The target is a thioredoxin domain-containing protein from Betaproteobacteria.

Target sequence: MSDMRRAMRRRVLTSIGGLAAATLAPAVCATARAGSPDDRFEAIDLAAPPPPALRRALDPLRGRAVLVNFWATWCEPCRTEMPALVSLDEAEPAIALVTVAVADRMDEVRRFFADHLVDPIVVADPEQVISRAWDVSYLPTTLLLDAAHQPRLRVRGEIDWHTDAVRARIRAFAGRSPAHA

Starting binder sequence: MREPEDFPNNPAEVRAYLRANADKPDFESYAQRFYDYLKQKARSEPPGELRDAYREMRFAVREVYLEARARR

Computed backbone of the complex, before any changes:
Amino acid sequence: MSDMRRAMRRRVLTSIGGLAAATLAPAVCATARAGSPDDRFEAIDLAAPPPPALRRALDPLRGRAVLVNFWATWCEPCRTEMPALVSLDEAEPAIALVTVAVADRMDEVRRFFADHLVDPIVVADPEQVISRAWDVSYLPTTLLLDAAHQPRLRVRGEIDWHTDAVRARIRAFAGRSPAHA
Amino acid sequence: MREPEDFPNNPAEVRAYLRANADKPDFESYAQRFYDYLKQKARSEPPGELRDAYREMRFAVREVYLEARARR
């Protein structure tokens, strides 16, 4: 019976060292705000190949990093961010933009494009085959594909694609110039 | 309305002109044609200052166009 009490006291004394680590936690919280733009870009590991309709849109873009934006005209934050995404694509030759219209009518999609002076590549996904295959259950969602078109990063929800921080992140992801740009 | 090719490579001038004319009946179709013209010019231009100017002018056209539509 005395051995259990002695063992408990030794474990209590060794857990006092953990108290010093707890005092460092406040300093980590203080730095979280400085890294806020990077928090929006989640690392992902998707093994599934792109479904055929998406692959056909991606094939001409081989060697370029691609933003694949999942959206719908009935999704207000999706509509809000679309002009900025198109402007980013036009400004950054190292990346391309492909949009996937999820559970939407293509006549509504075309009307939105005309109304907003945007003309991005669009892939129809009325039955959510593409979005389900790539584990997209939230709109808007943007996947970042490397030059080999492997999905590496995900942004869930709208962001301000115009900011210098976001643009720098996209450039860093794409690297420098593609070989045949 | 003024022809798109008659503008200098100056996004601020394009923005000012479009804002001054945003209430005209043909403004939206004019802005759409201006945007398409600039897109076409940028595609035919190699990387450089002129292509960058066409891009910035396109941003100005889209900006004023969307402002005008939001007021309707």

Every structure and binding outcome here is a computed prediction, not a measurement.

## Mutant 1: Arg62 and Tyr65

On the binder's third helix, Arg62 forms a salt bridge with target Glu90 and hydrogen-bonds to Ser87 and the Leu117 backbone. Binder Tyr65 lies against target Asp115 and Leu117, hydrogen-bonding to the Asp115 backbone. How do phenylalanine in place of Arg62 and arginine in place of Tyr65 affect affinity?

Predicted affinity falls sharply, and no reliable complex emerges. Phenylalanine cannot supply arginine's polar bonds, though either mutation could be responsible.

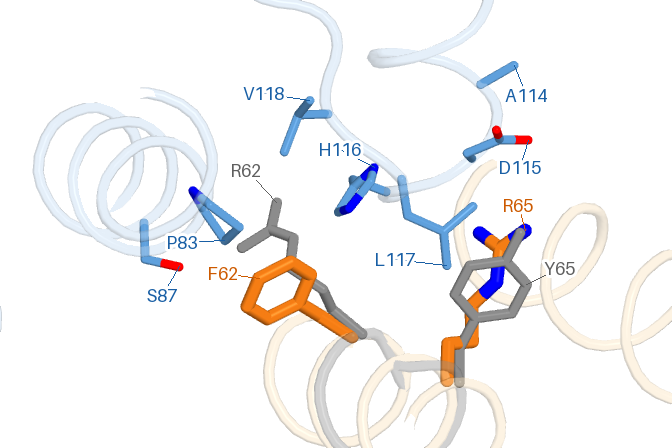
Phe62 and Arg65 overlaid on the earlier pose near target Ser87, Asp115 and Leu117, with old side chains gray, new ones orange and target residues blue. Only one of the repeated predictions is pictured each time, with dashes for its possible hydrogen bonds; the text counts only contacts that most of the models share.

## Mutant 2: Lys39 and Tyr65

Binder Lys39, on the second helix, pairs with target Asp119, while Tyr65 bonds to the target's Asp115 backbone. With serine in place of Lys39 and phenylalanine in place of Tyr65, does the mutant bind more tightly than the incumbent, still the starting design?

No, modelled binding is weaker, and its placement is uncertain. Losing lysine's charge, tyrosine's hydroxyl or both may explain it.

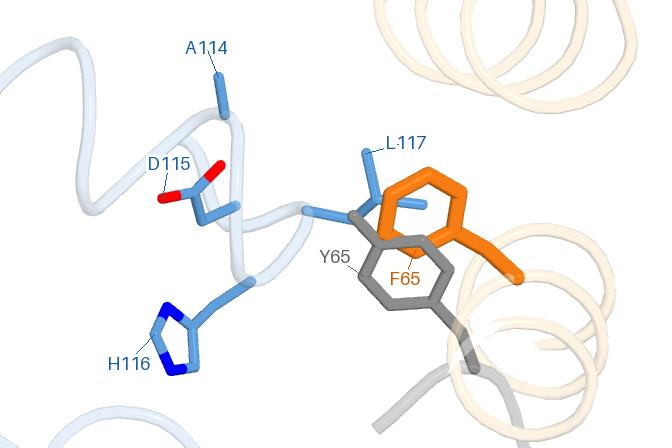
Phenylalanine in place of Tyr65, beside target Asp115 and Leu117.

## Mutant 3: Tyr35 and Arg62

Like Arg62, the binder's second-helix Tyr35 reaches target Glu90 and Leu117. Is arginine in place of Tyr35, with proline in place of Arg62, favourable for binding?

It is predicted to be strongly unfavourable, with no dependable docking. Proline removes arginine's bonds and may also distort the helix.

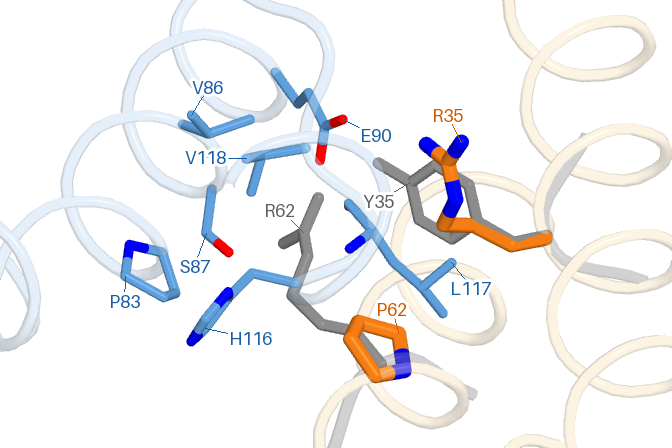
Arg35 and Pro62 overlaid on the earlier pose near target Glu90 and Leu117.

## Mutant 4: Tyr65 and Arg69

Binder Tyr65 and Arg69, a turn apart, both touch target Asp115, the arginine through a salt bridge. Do lysine in place of Tyr65 and isoleucine in place of Arg69 make the binder less effective?

Yes, far less in the prediction, which finds no convincing arrangement. Giving up both the ring and the bridge probably loosens this end of the helix.

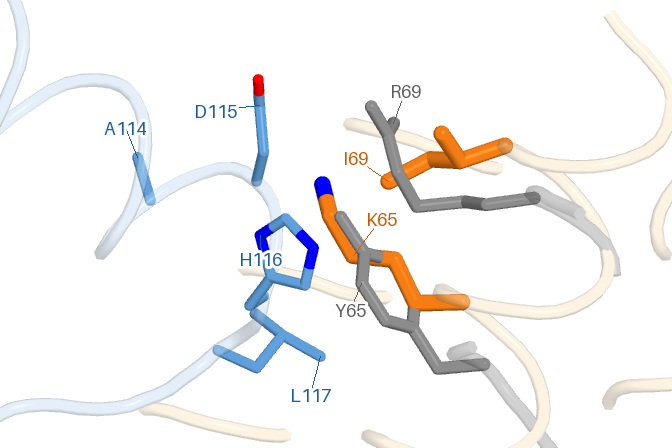
Lys65 and Ile69 near target Asp115 and Leu117.

## Mutant 5: Ala31, Gln32, Phe59 and Arg62

Binder Ala31 grazes target Leu117, Gln32 rests on it, and Phe59 covers target Ser87 and Glu90, both partners of Arg62. Could valine in place of Ala31, methionine in place of both Gln32 and Phe59, and leucine in place of Arg62 weaken the interaction?

Yes, it is expected to weaken greatly, and no trustworthy complex forms. Losing Arg62 is a plausible cause, but four mutations cannot be untangled.

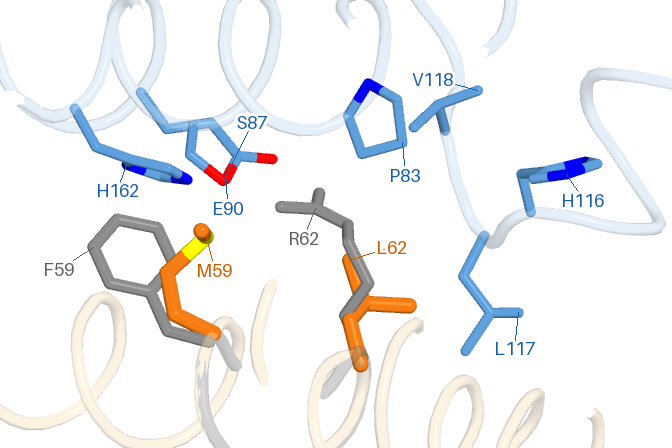
Met59 and Leu62 overlaid on the earlier pose near target Ser87 and Glu90.

## Mutant 6: Arg55 and Phe59

On the third helix, binder Arg55 touches target Ala91, and Phe59 lies over target Ser87 and Glu90. Is glutamine in place of Arg55, with arginine in place of Phe59, a gain or a loss?

It is a predicted gain, and this mutant becomes the incumbent. Gln55 meets target Glu90, and Arg59 lies along Ser87 and Ala91. Binder Tyr35 and Arg58 gain bonds to target Asp119, while Arg69 lets go of Asp115. Arginine may suit this polar, acidic patch better than phenylalanine, though neither mutation is tested alone.

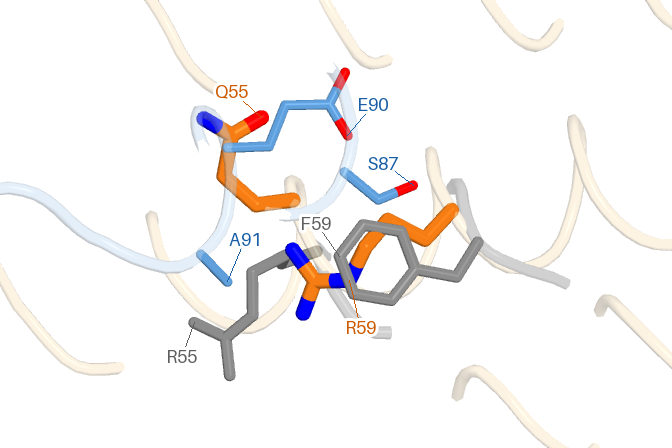
Gln55 and Arg59 beside target Ser87, Glu90 and Ala91.

## Mutant 7: Lys39 and Arg62

Binder Lys39 pairs with target Asp119, and Arg62 supplements its polar bonds by resting against target Leu117 and Val118. What do asparagine in place of Lys39 and leucine in place of Arg62 do to affinity?

They reduce predicted affinity severely, leaving the binding mode unresolved. Neither replacement can form a salt bridge, a likely reason.

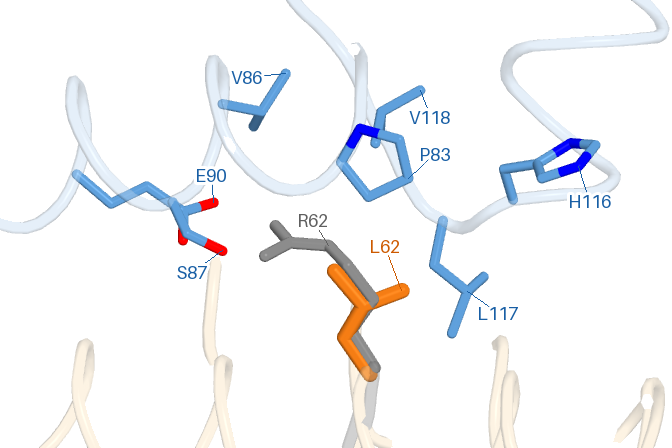
Leu62 overlaid on the earlier pose near target Ser87, Glu90 and Leu117.

## Mutant 8: Arg62

Binder Arg62 links target Ser87, Glu90 and the Leu117 backbone. Does phenylalanine in place of Arg62, by itself, give tighter binding than the incumbent?

No, computed binding is much weaker, with no credible fit. This mutation alone is enough, suggesting that bulk cannot replace arginine's charge and hydrogen bonds.

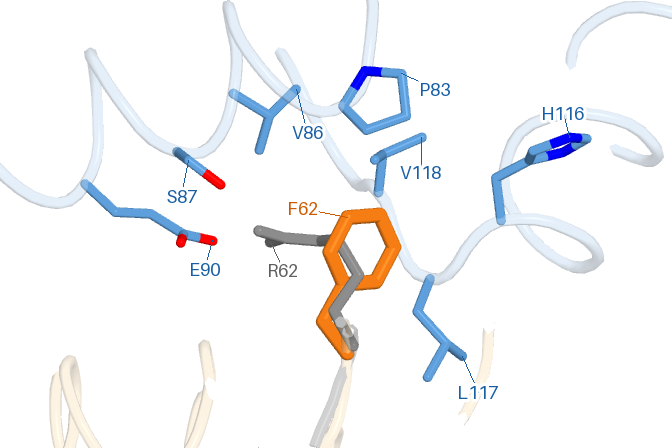
Phe62 overlaid on the earlier pose near target Ser87, Glu90 and Val118.

## Mutant 9: Ala31 and Arg62

Binder Ala31 only brushes target Leu117, whereas Arg62 bonds to its backbone. Is asparagine in place of Ala31, with methionine in place of Arg62, favourable?

It is very unfavourable in the model, and the docking is unreliable. Methionine is long and flexible but presumably lacks the polar tip needed here; Asn31 may also contribute.

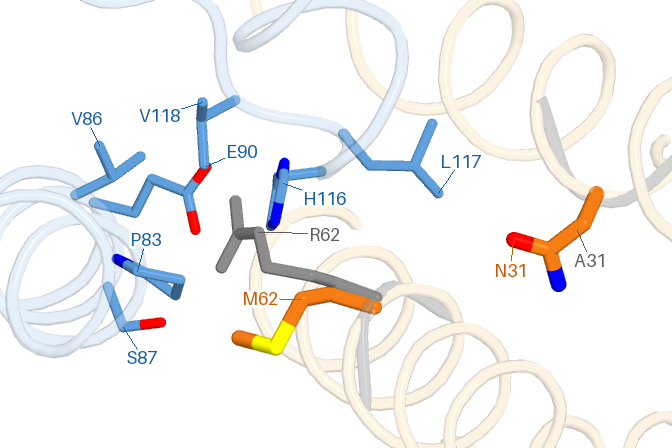
Asn31 and Met62 overlaid on the earlier pose near target Glu90 and Leu117.

## Mutant 10: Tyr35

Binder Tyr35 leans on target Leu117 and hydrogen-bonds to its backbone, to Glu90 and to Asp119. Does histidine in place of Tyr35 make the binder less effective?

No, it is predicted to be more effective, and becomes the incumbent. His35 keeps both interactions with target Leu117 but drops those with the acids. The smaller ring may fit this loop better, though the contacts alone do not explain the gain.

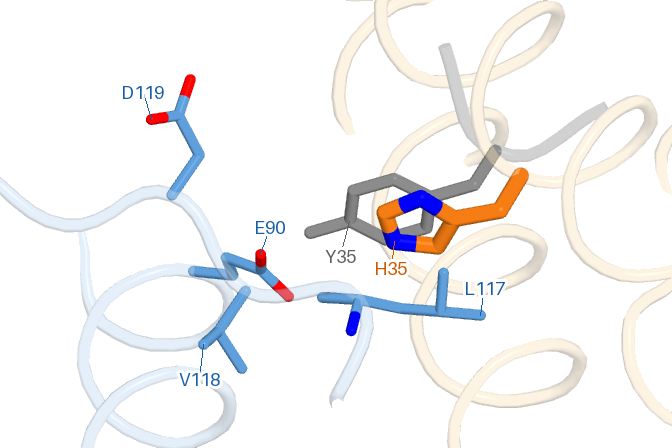
Histidine in place of Tyr35, near target Glu90, Leu117 and Asp119.

## Mutant 11: Glu28 and Arg58

Binder Glu28, on the second helix, has no lasting target contact, while Arg58, on the third, pairs with target Glu90. Could leucine in place of Glu28 and lysine in place of Arg58 weaken the interaction?

That is unlikely: modelled binding strengthens, and both mutations carry forward. Lys58 keeps the salt bridge, Leu28 stays clear of the target, and binder Tyr65 gains contact with target Asp115. These small shifts leave the cause unclear.

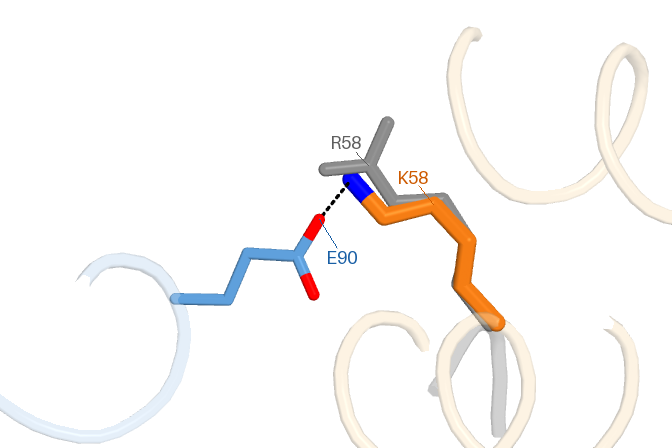
Lysine in place of Arg58, beside target Glu90.

## Mutant 12: Gln32 and Leu66

Binder Gln32 rests on target Leu117, and third-helix Leu66 sits against target Pro83 and His116. Is glutamate in place of Gln32, with isoleucine in place of Leu66, a gain or a loss?

Seemingly neither: predicted binding is about the same, so the incumbent stays. Ile66 keeps leucine's partners, while Glu32 hardly reaches target Leu117. Binder Arg59 and Arg62 shift toward target His162 and Pro83, and Arg43 loses a bridge to target Asp119. The changes may cancel.

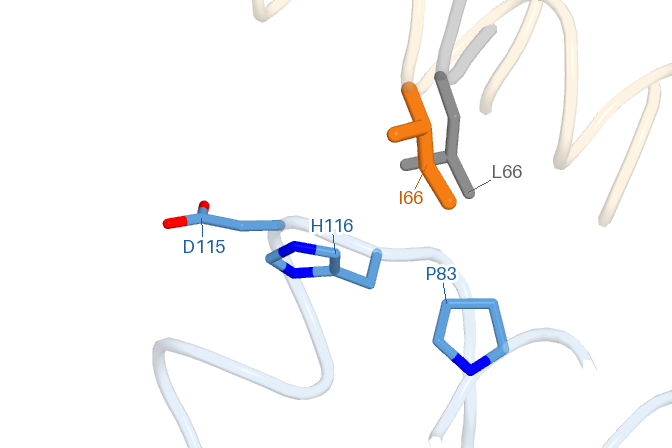
Isoleucine in place of Leu66, near target Pro83 and His116.

## Mutant 13: Arg59 and Leu66

Binder Arg59 lies along target Ser87, Glu90 and Ala91, and Leu66 touches target Pro83 and His116. How does glutamate in place of both Arg59 and Leu66 affect affinity?

Computed affinity drops steeply. Glu66 hydrogen-bonds to target His116 but leaves Pro83, Glu59 sits close to target Glu90, and binder Arg62 loses its polar bonds. Repulsion between the acids may unsettle the central network.

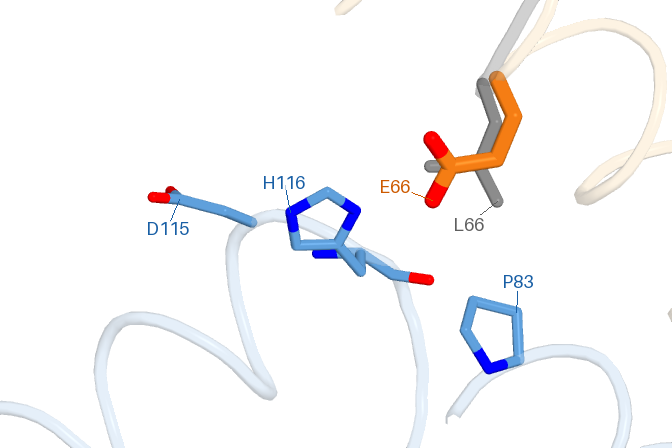
Glutamate in place of Leu66, near target Pro83 and His116.

## Mutant 14: Ala31, Lys58, Arg62 and Tyr65

Binder Ala31 skims target Leu117, Lys58 and Arg62 pair with target Glu90, and Tyr65 bonds to the target's Asp115 backbone. Do lysine in place of Ala31, arginine in place of Lys58, histidine in place of Arg62 and phenylalanine in place of Tyr65 tighten binding?

No, predicted binding is far weaker, with no well-defined complex. Histidine, shorter and mostly uncharged, probably cannot stand in for Arg62, although the other mutations may share the blame.

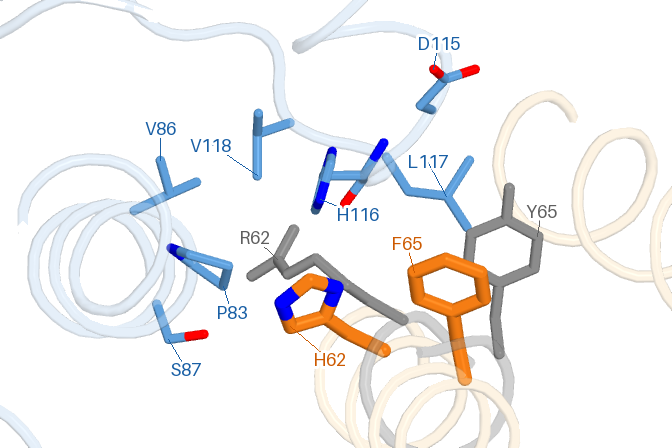
His62 and Phe65 overlaid on the earlier pose near target Ser87, Asp115 and Leu117.

## Mutant 15: Gln55 and Arg69

Binder Gln55 touches target Glu90, and in the incumbent Arg69 again pairs with target Asp115. Is histidine in place of both Gln55 and Arg69 favourable?

It is predicted to be unfavourable. His55 still touches target Glu90, but His69 holds no stable contact, and binder Arg59 and Arg62 lose some packing. The missing salt bridge is a likely cause.

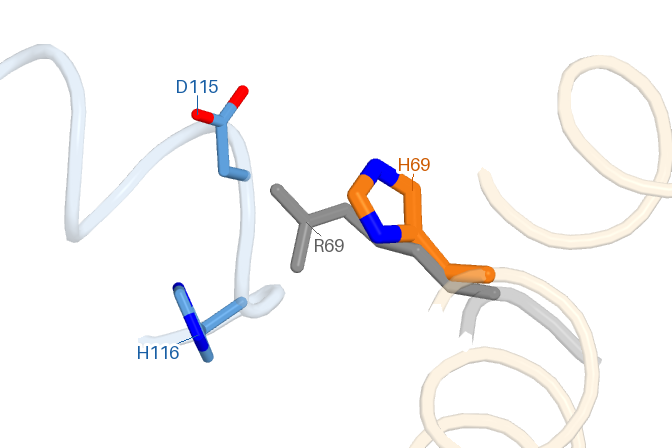
Histidine in place of Arg69, near target Asp115 and His116.

## Mutant 16: Gln32 and His35

Binder Gln32 and His35 both lie against target Leu117, with His35 also bonding to its backbone. Do leucine in place of Gln32 and asparagine in place of His35 make the binder less effective?

Yes, much less, as modelled. Both still touch target Leu117, but the backbone bond disappears. Binder Tyr65 stops packing against target Asp115, while Arg69 gains a bond to that residue's backbone. Position 35 may need a ring, though Leu32 could also be at fault.

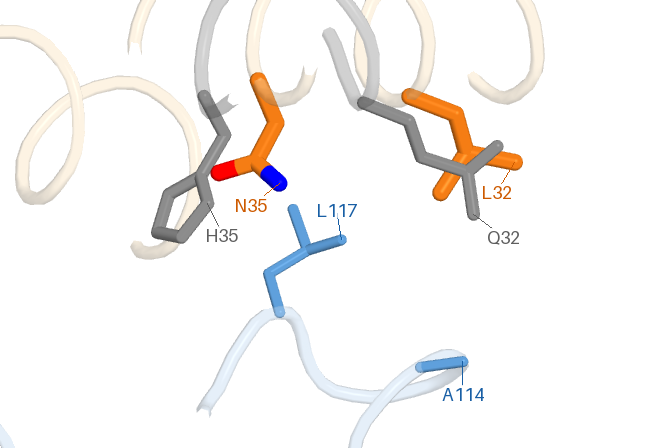
Leu32 and Asn35 near target Ala114 and Leu117.

## Mutant 17: Asp26, Gln32, Arg51 and Leu66

Binder Asp26 and Arg51, on the second and third helices, make no persistent target contact. Gln32 touches target Leu117, and Leu66 touches target Pro83 and His116. Could glutamate in place of both Asp26 and Gln32, leucine in place of Arg51 and isoleucine in place of Leu66 weaken the interaction?

Probably not: predicted binding strengthens, making this the incumbent. The shifts of mutant 12 recur, and binder Gln55 gains a hydrogen bond to the target's Glu90 backbone. Since Glu32 with Ile66 was neutral, Glu26, Leu51 or both likely make the difference, indirectly, as neither settles against the target.

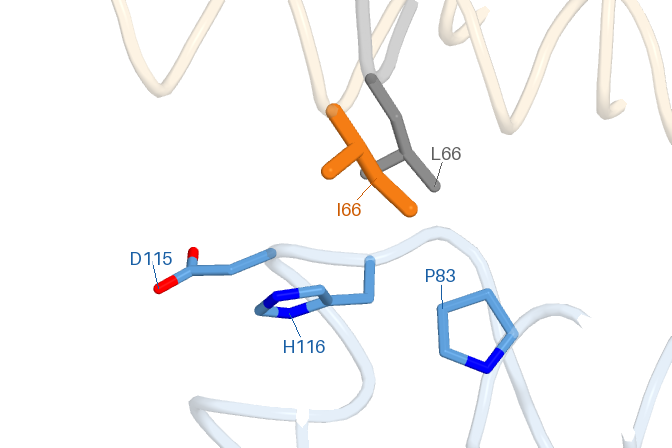
Isoleucine in place of Leu66, near target Pro83, Asp115 and His116.

## The resulting design

Mutant 17 is the best overall, with a confidently modelled interface and far better predicted binding than the start. It combines the mutations of mutants 6, 10, 11 and 17.

Final binder sequence: MREPEDFPNNPAEVRAYLRANADKPEFLSYAERFHDYLKQKARSEPPGELLDAYQEMKRAVREVYIEARARR

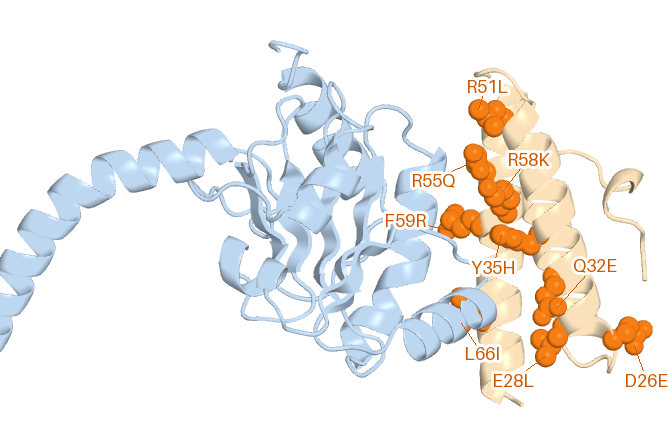
The final complex, with the target pale blue, the binder pale orange and side chains that differ from the start as orange spheres.

## What this target wants

Above all, the predictions favour arginine at binder position 62, joining target Ser87, Glu90 and the Leu117 backbone; every mutant replacing it fares far worse. Around it, they favour lysine at 58 and glutamine at 55 for target Glu90, and arginine at 59 toward target Ser87 and His162.

They also favour histidine at 35 and tyrosine at 65 against target Leu117, leucine or isoleucine at 66 against target Pro83 and His116, and arginine at 69 for target Asp115.

They argue against acids at 59 and 66, asparagine at 35, and giving up Lys39, Tyr65 or Arg69, though each of these warnings rests on combined mutations.